The target is the SchA/CurD-like domain-containing protein.

Target sequence: MNARPLCGHRGGFPAVTMTGGRTVDRYAFTFPVRAGSEEVVAEILSSYAALSVCGPGRALLERTSVFMAGRVVVRVADITCPPWEAVRHLAAQPRIQALEQRLRPHLVYDRDVTDEASLRRFLATAVMRVASGNGRTGRLPRRAVLYESLPRHAGELARRLAGVTALSGGTTVFRRRDLVVHLIESDDEAPPVPLVGLVTPFATLARPMTLVTDRSVGAVA

Starting minibinder sequence: GRLIVKLYSADSGEIYKRMVLDINNEDDLWWKAFELALSIDEVQFDTGEDIDWEIEPEDEGSEEGKELLKRFINVLRKFKPLML

The two are predicted to dock like this:
Amino acid sequence: MNARPLCGHRGGFPAVTMTGGRTVDRYAFTFPVRAGSEEVVAEILSSYAALSVCGPGRALLERTSVFMAGRVVVRVADITCPPWEAVRHLAAQPRIQALEQRLRPHLVYDRDVTDEASLRRFLATAVMRVASGNGRTGRLPRRAVLYESLPRHAGELARRLAGVTALSGGTTVFRRRDLVVHLIESDDEAPPVPLVGLVTPFATLARPMTLVTDRSVGAVA
Amino acid sequence: GRLIVKLYSADSGEIYKRMVLDINNEDDLWWKAFELALSIDEVQFDTGEDIDWEIEPEDEGSEEGKELLKRFINVLRKFKPLML
Repeated sequence: MNARPLCGHRGGFPAVTMTGGRTVDRYAFTFPVRAGSEEVVAEILSSYAALSVCGPGRALLERTSVFMAGRVVVRVADITCPPWEAVRHLAAQPRIQALEQRLRPHLVYDRDVTDEASLRRFLATAVMRVASGNGRTGRLPRRAVLYESLPRHAGELARRLAGVTALSGGTTVFRRRDLVVHLIESDDEAPPVPLVGLVTPFATLARPMTLVTDRSVGAVA
Repeated sequence: GRLIVKLYSADSGEIYKRMVLDINNEDDLWWKAFELALSIDEVQFDTGEDIDWEIEPEDEGSEEGKELLKRFINVLRKFKPLML
């Protein structure tokens, strides 16, 4: 295994370095939806399943997964190009614009994908940092658990979760302030051992998330 | 171009994080400034301390490096309210 980081820092945005291979950077975004909007938001976000993820001759988005726990949405995106190139490509598609307009009444924090300044402000409030993770290039099944940390305990919570490894897959820990997301990628039939005892000193909430959509480039049944 | 960043405690001077920002175009400027702002926010949130930072170009003596730093700082200032 050749694990050479692209950015020189493991605690920032994720970097997957494979000499001679395709580089995939992983991002996560979290945002709340309005009370009562959970089902309609899940329906709208699931409609992205048939996305065009590339411009001509370029792969932009290898995989995107959307999870929900109550009113909290988390989107995971595996990107193979500079992030703004991917964002502009998606935002320019009329179908994406229409779906995003359907979302707007349901969002606690507004966003308008046709207005770059609005989108930049949204991303600045929504992006989660990768606290830990191993590089992944695959389509292993995904599960996620959302945690809310005790005050000033998010770093320790993320560190403790990062110590958990999947036997046949990988994990990624994302964080934004007191929110922590543990993404588990594994083809095992059972999830990793429940982490309640590991996290109780550091977290006030631990909620398994519902996978709303999971789309990969070139996924042909 | 590349910028070298240190994040440290305003009180003790303890270095909490070092970063290298690889910037090749205007979109990188925004994205890397955003990454730095997130890292500062996170360290402040975790420690409860005021965090200072120091940024320098990797090629400190070059005109290109000085210009890169100027442009980066200009963009970074736009993230003052990142702590929404």

All structures and binding changes described here are computed predictions, not measurements.

## Design 1: W31R and F45D

With W31R and F45D applied, predicted binding is greatly reduced. In the starting binder, Trp31 lies against target Phe13, Tyr27, Pro83 and Trp84, and Phe45 against target Arg177 and Asp178. Replacing both rings with charges leaves no reliable binding arrangement. Lost packing is a plausible cause, though neither substitution can be singled out.

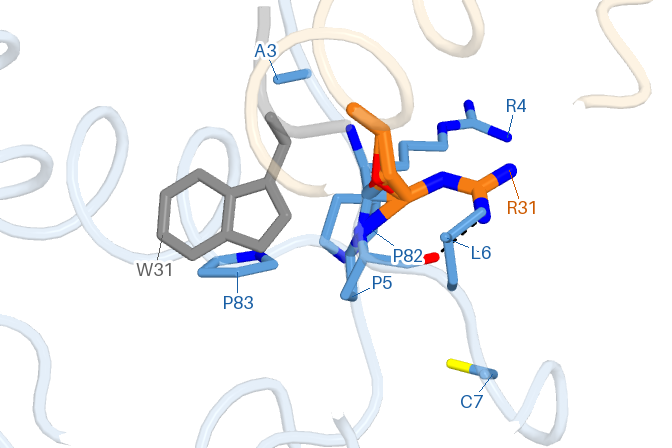
W31R near target Leu6, Pro82 and Pro83, with the old side chain gray, the new one orange and target residues blue. Each close-up shows one of several predicted models, with close polar atoms joined by dashes; the discussion ignores those that don't recur across predictions.

## Design 2: E42W

Introducing E42W into the binder sharply lowers its predicted affinity. Binder Glu42 forms salt bridges with target Arg129 and Arg175, whereas the tryptophan variant cannot be placed with confidence. These arginines probably need a negative partner, which a bulky neutral ring cannot supply.

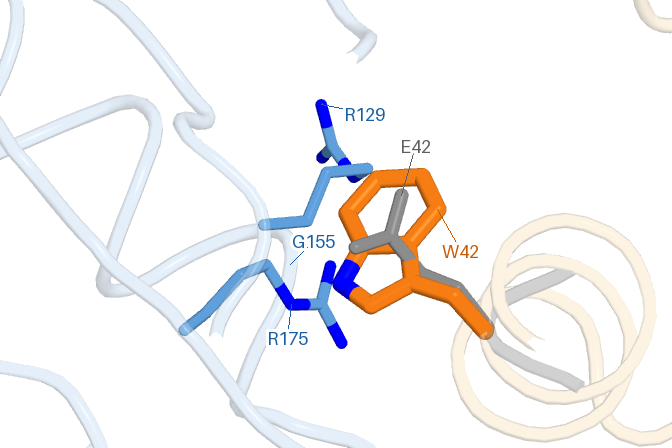
E42W overlaid on the parent's pose, beside target Arg129, Gly155 and Arg175.

## Design 3: L38I

When you put L38I into the binder, modelled affinity falls. Binder Leu38 rests on target Val127, but with isoleucine the docking becomes uncertain. The side chains are equal in size, so shape may matter here. The starting binder remains the parent sequence.

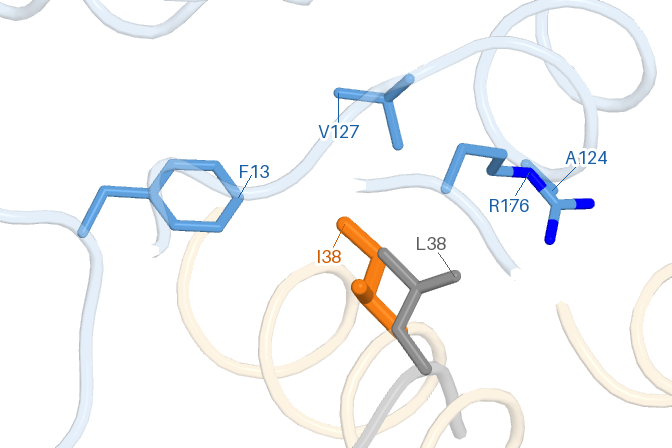
L38I with target Phe13, Ala124, Val127 and Arg176.

## Design 4: W31V and E35W

With W31V and E35W applied, binding is expected to weaken. Binder Trp31 and Glu35 both touch target Phe13 in the parent, and the variant has no dependable pose. Valine probably cannot cover the broad patch under Trp31, although the added bulk at position 35 could also be responsible.

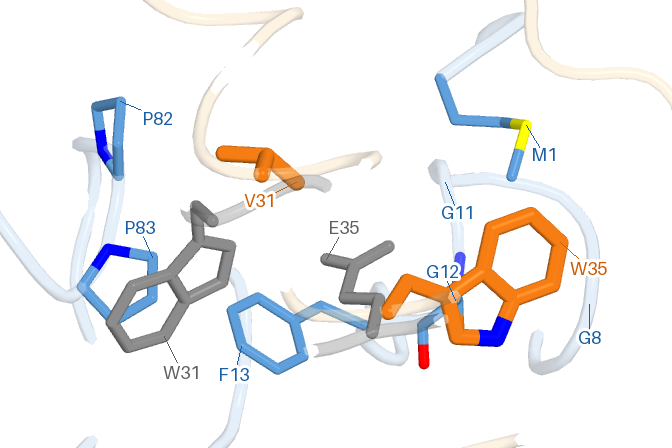
W31V and E35W near target Gly11, Gly12, Phe13 and Pro83.

## Design 5: E35M

Introducing E35M raises the binder's predicted affinity. Methionine meets target Phe13 just as glutamate does, but a flexible nonpolar chain likely suits that ring better than a carboxylate. Binder Asp27 also gains a hydrogen bond to target Trp84, and binder Leu38 reaches target Arg129. E35M enters the parent sequence.

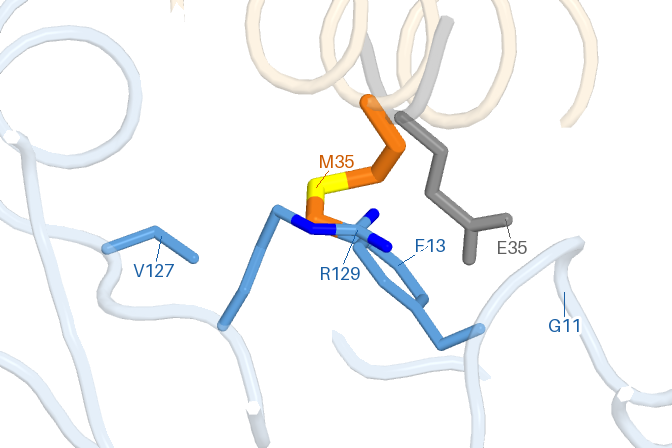
E35M beside target Phe13, Val127 and Arg129.

## Design 6: K17E and E42D

When you put K17E and E42D into the binder, computed affinity roughly holds. Binder Lys17 sits near the like charge of target Arg129, while Glu17 makes no lasting contact. The shorter Asp42 keeps the salt bridges to target Arg129 and Arg175. As the binder shifts, its Trp31 gains a hydrogen bond to target Tyr27 and its Asp27 loses a salt bridge to target Arg120, so gains and losses may cancel. Neither substitution is kept.

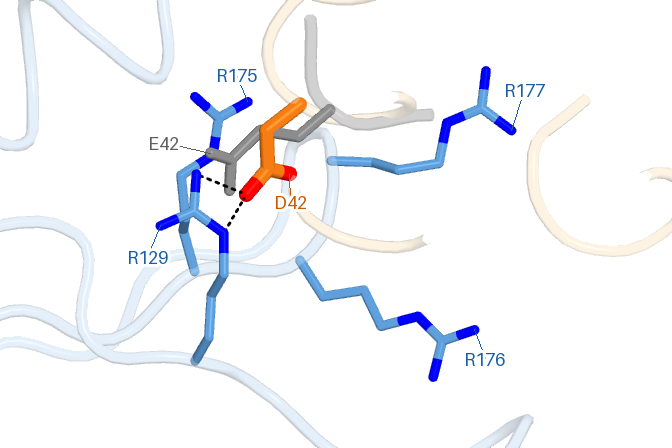
E42D among target Arg129, Arg175, Arg176 and Arg177.

## Design 7: K6T and E60D

With K6T and E60D applied, predicted binding is essentially maintained. Binder position 6, in the first strand, and position 60, in a loop, have no stable target contact before or after, which probably explains the tolerance. The parent sequence is unchanged.

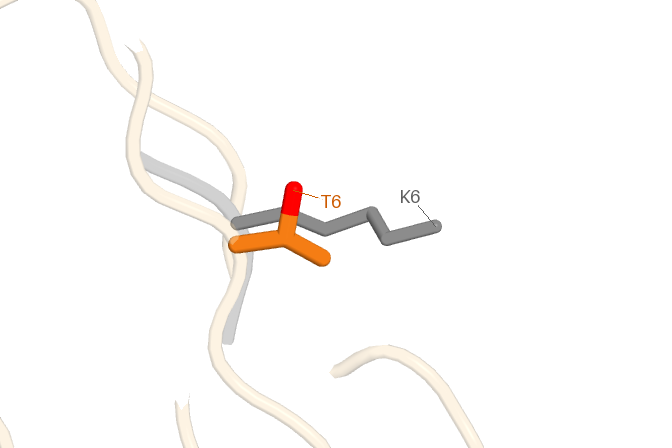
K6T, with no target residue near enough to draw.

## Design 8: E14L, I15L and E42D

Introducing E14L, I15L and E42D keeps modelled affinity about level. Binder loop positions 14 and 15 stay out of the interface. Asp42 retains the salt bridges of Glu42 and adds a hydrogen bond to the backbone of target Arg177, without a net benefit in this combination. The set is not carried forward.

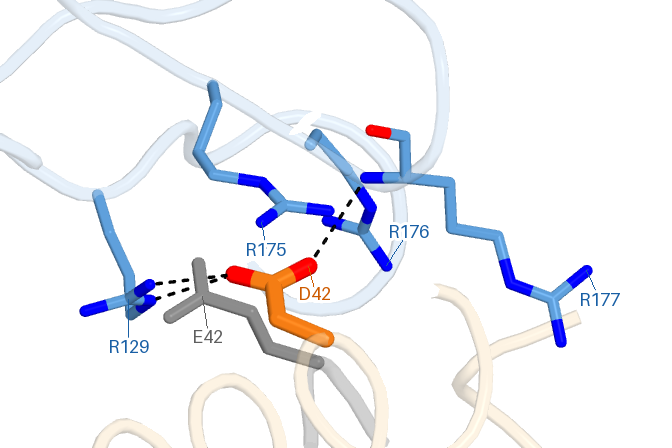
E42D with target Arg129, Arg175 and Arg177.

## Design 9: V20T, E42D and F45W

When you put V20T, E42D and F45W into the binder, predicted affinity rises. Trp45 covers target Arg177 and Asp178 as Phe45 does, and adds a hydrogen bond to Asp178. Binder Asp42 again bonds to the target's Arg177 backbone, while Thr20 loses valine's glancing contact with target His9.

Since the earlier designs containing E42D are neutral, tryptophan's ability to both pack and donate a hydrogen bond is an attractive explanation, but no variant isolates it. All three substitutions join the parent sequence.

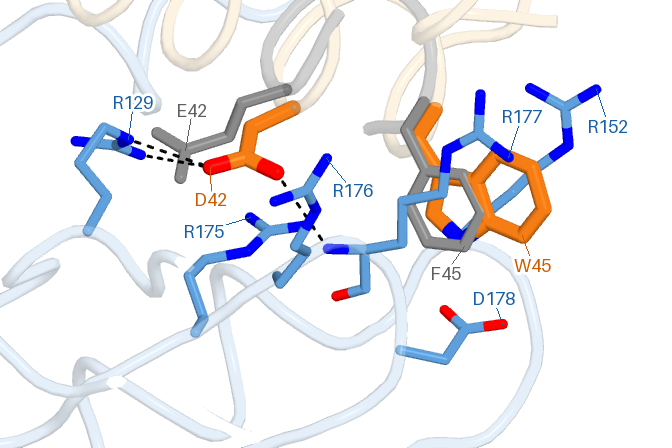
F45W and E42D near target Arg129, Arg175, Arg177 and Asp178.

## Design 10: D46Y and M83L

With D46Y and M83L applied, computed binding is much reduced. Binder Tyr46 leans on target Gly155 and Arg175 but lacks the salt bridge that Asp46 makes with Arg175. Binder Leu83 preserves methionine's backbone hydrogen bond to target Arg177. The missing charge pair may be the cause, although the substitutions are not separated and binder Trp31 also loses its hydrogen bond to target Tyr27.

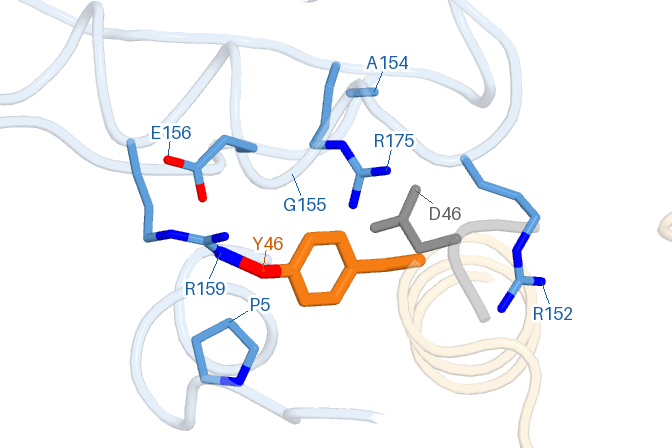
D46Y beside target Arg152, Gly155 and Arg175.

## Design 11: K17E

Introducing K17E alone leaves predicted affinity about where it is. In the current parent, Lys17 on the binder's second strand contacts target Leu6, which Glu17 only grazes. That contact seems to count for little, and the parent sequence keeps lysine.

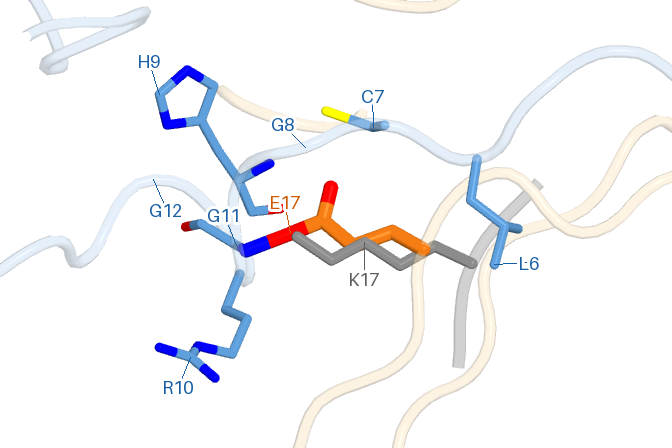
K17E near the target stretch from Leu6 to Gly12.

## Design 12: D27I and D41Q

When you put D27I and D41Q into the binder, modelled affinity falls steeply. Binder Asp27 pairs with target Arg88 and Arg120, whereas Ile27 merely brushes target Pro82 and Glu85. Binder Gln41 touches target Arg177 without the salt bridge of Asp41. The binder shifts and loses hydrogen bonds to target Arg152, Arg177 and Asp178, suggesting that one or both acids hold its first helix in place.

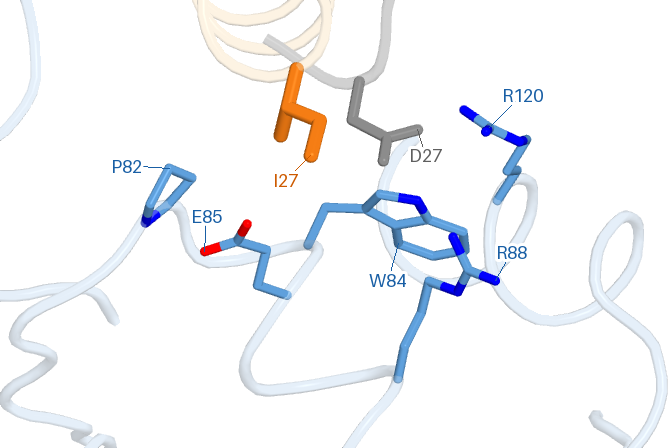
D27I with target Trp84, Glu85, Arg88 and Arg120.

## Design 13: E14D and F34V

With E14D and F34V applied, binding is expected to stay much the same. Binder position 14 still makes no steady contact. Phe34 spans target Leu123, Ala124 and Val127, while Val34 reaches only Ala124. The binder resettles, bringing its Trp31 onto target Phe29 and its Met35 onto target Val127, which may compensate. The parent sequence stays as it is.

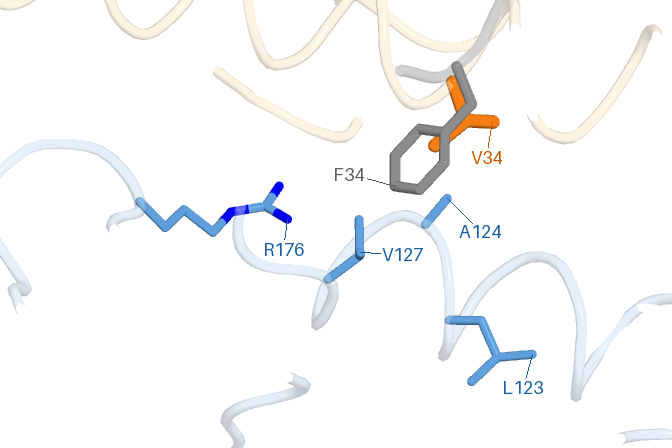
F34V facing target Leu123, Ala124 and Val127.

## Design 14: Y16K and W31K

Introducing Y16K and W31K greatly lowers predicted affinity. Binder Tyr16 only skims target Leu6, but Trp31 lies against target Tyr27 and Pro83 and hydrogen-bonds to Tyr27. The variant has no trustworthy pose. A charge on this largely nonpolar patch is probably costly, though Y16K may contribute.

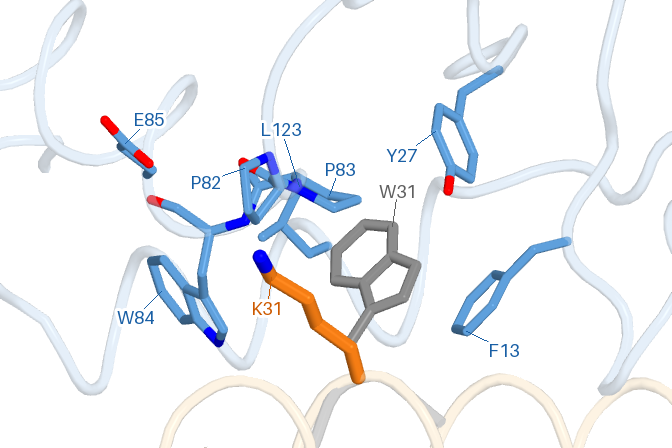
W31K overlaid on the parent's pose, among target Phe13, Tyr27, Pro83 and Trp84.

## Design 15: K17E and F34L

When you put K17E and F34L into the binder, computed affinity rises. Glu17 gives up lysine's contact with target Leu6, and K17E alone is neutral in this parent, so the gain points to F34L. Leucine loses target Leu123 but keeps Ala124 and, unlike valine, Val127. Binder Trp31 and Met35 again reach target Phe29 and Val127, respectively. Leucine may be small enough to let its neighbours settle while still packing well itself. Both substitutions enter the parent sequence.

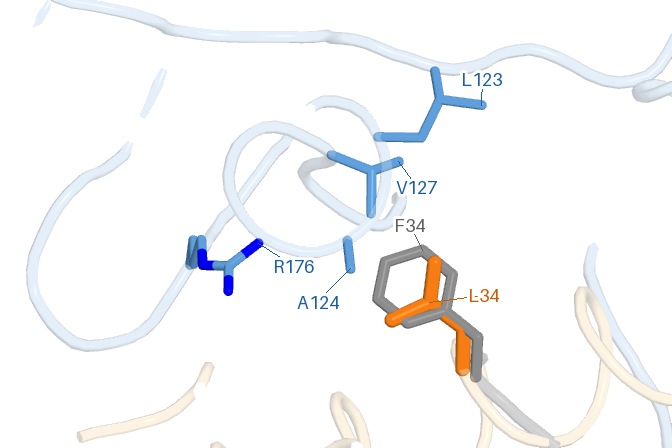
F34L facing target Leu123, Ala124 and Val127.

## Design 16: L38V and S39L

With L38V and S39L applied, predicted binding is enhanced. Binder position 38 trades target Val127 for Arg176, and Leu39 lies against target Arg129, which serine hardly reaches. Binder Met19, Met35 and Met83 gain contacts with target Phe13, Arg129 and Arg176, respectively. The hydrocarbon stem of arginine can accept nonpolar packing, which may explain the gain, but the credit cannot be divided. Both substitutions are kept.

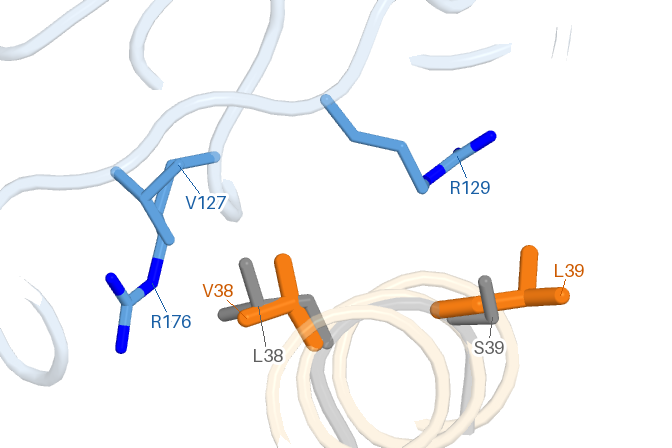
L38V and S39L beside target Val127, Arg129 and Arg176.

## What the target wants

Design 16 is the best overall, with a confidently modelled interface and far better predicted binding than the start. It carries K17E, V20T, F34L, E35M, L38V, S39L, E42D and F45W.

Its sequence: GRLIVKLYSADSGEIYERMTLDINNEDDLWWKALMLAVLIDDVQWDTGEDIDWEIEPEDEGSEEGKELLKRFINVLRKFKPLML

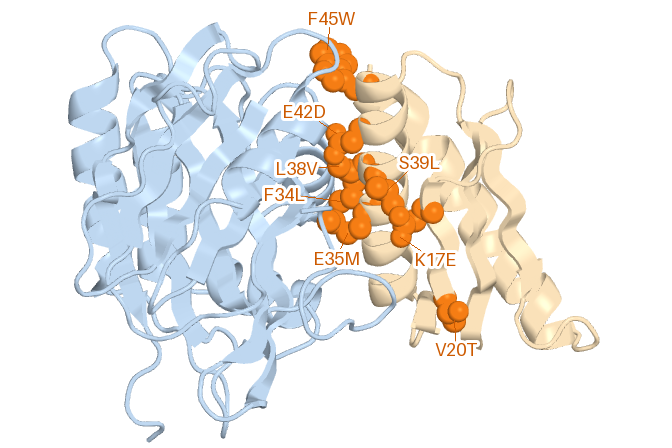
The whole final complex, with the target pale blue, the binder pale orange and side chains that differ from the start as orange spheres.

The predictions favor an interface carried by the binder's first helix, with a nonpolar middle flanked by acids. Binder Asp27 pairs with target Arg88 and Arg120, Asp41 with target Arg177, and Asp46 with target Arg175. At binder position 42, either aspartate or glutamate bridges target Arg129 and Arg175.

In the middle, they favor tryptophan at binder position 31, against target Tyr27, Phe29, Pro83 and Trp84, with leucine at 34 and methionine at 35 around target Val127. Valine at 38 and leucine at 39 are supported as a pair. Further along, tryptophan at 45 suits target Arg177 and Asp178, although its hydrogen bond does not persist in the best design.

Avoid replacing Trp31 or neutralizing the interface acids: every design that does so is predicted to bind worse, though most carry another substitution too. Isoleucine at 38 is also disfavored in the starting sequence. The substitutions tried at binder positions 6, 14, 15, 17 and 60 appear to make little difference.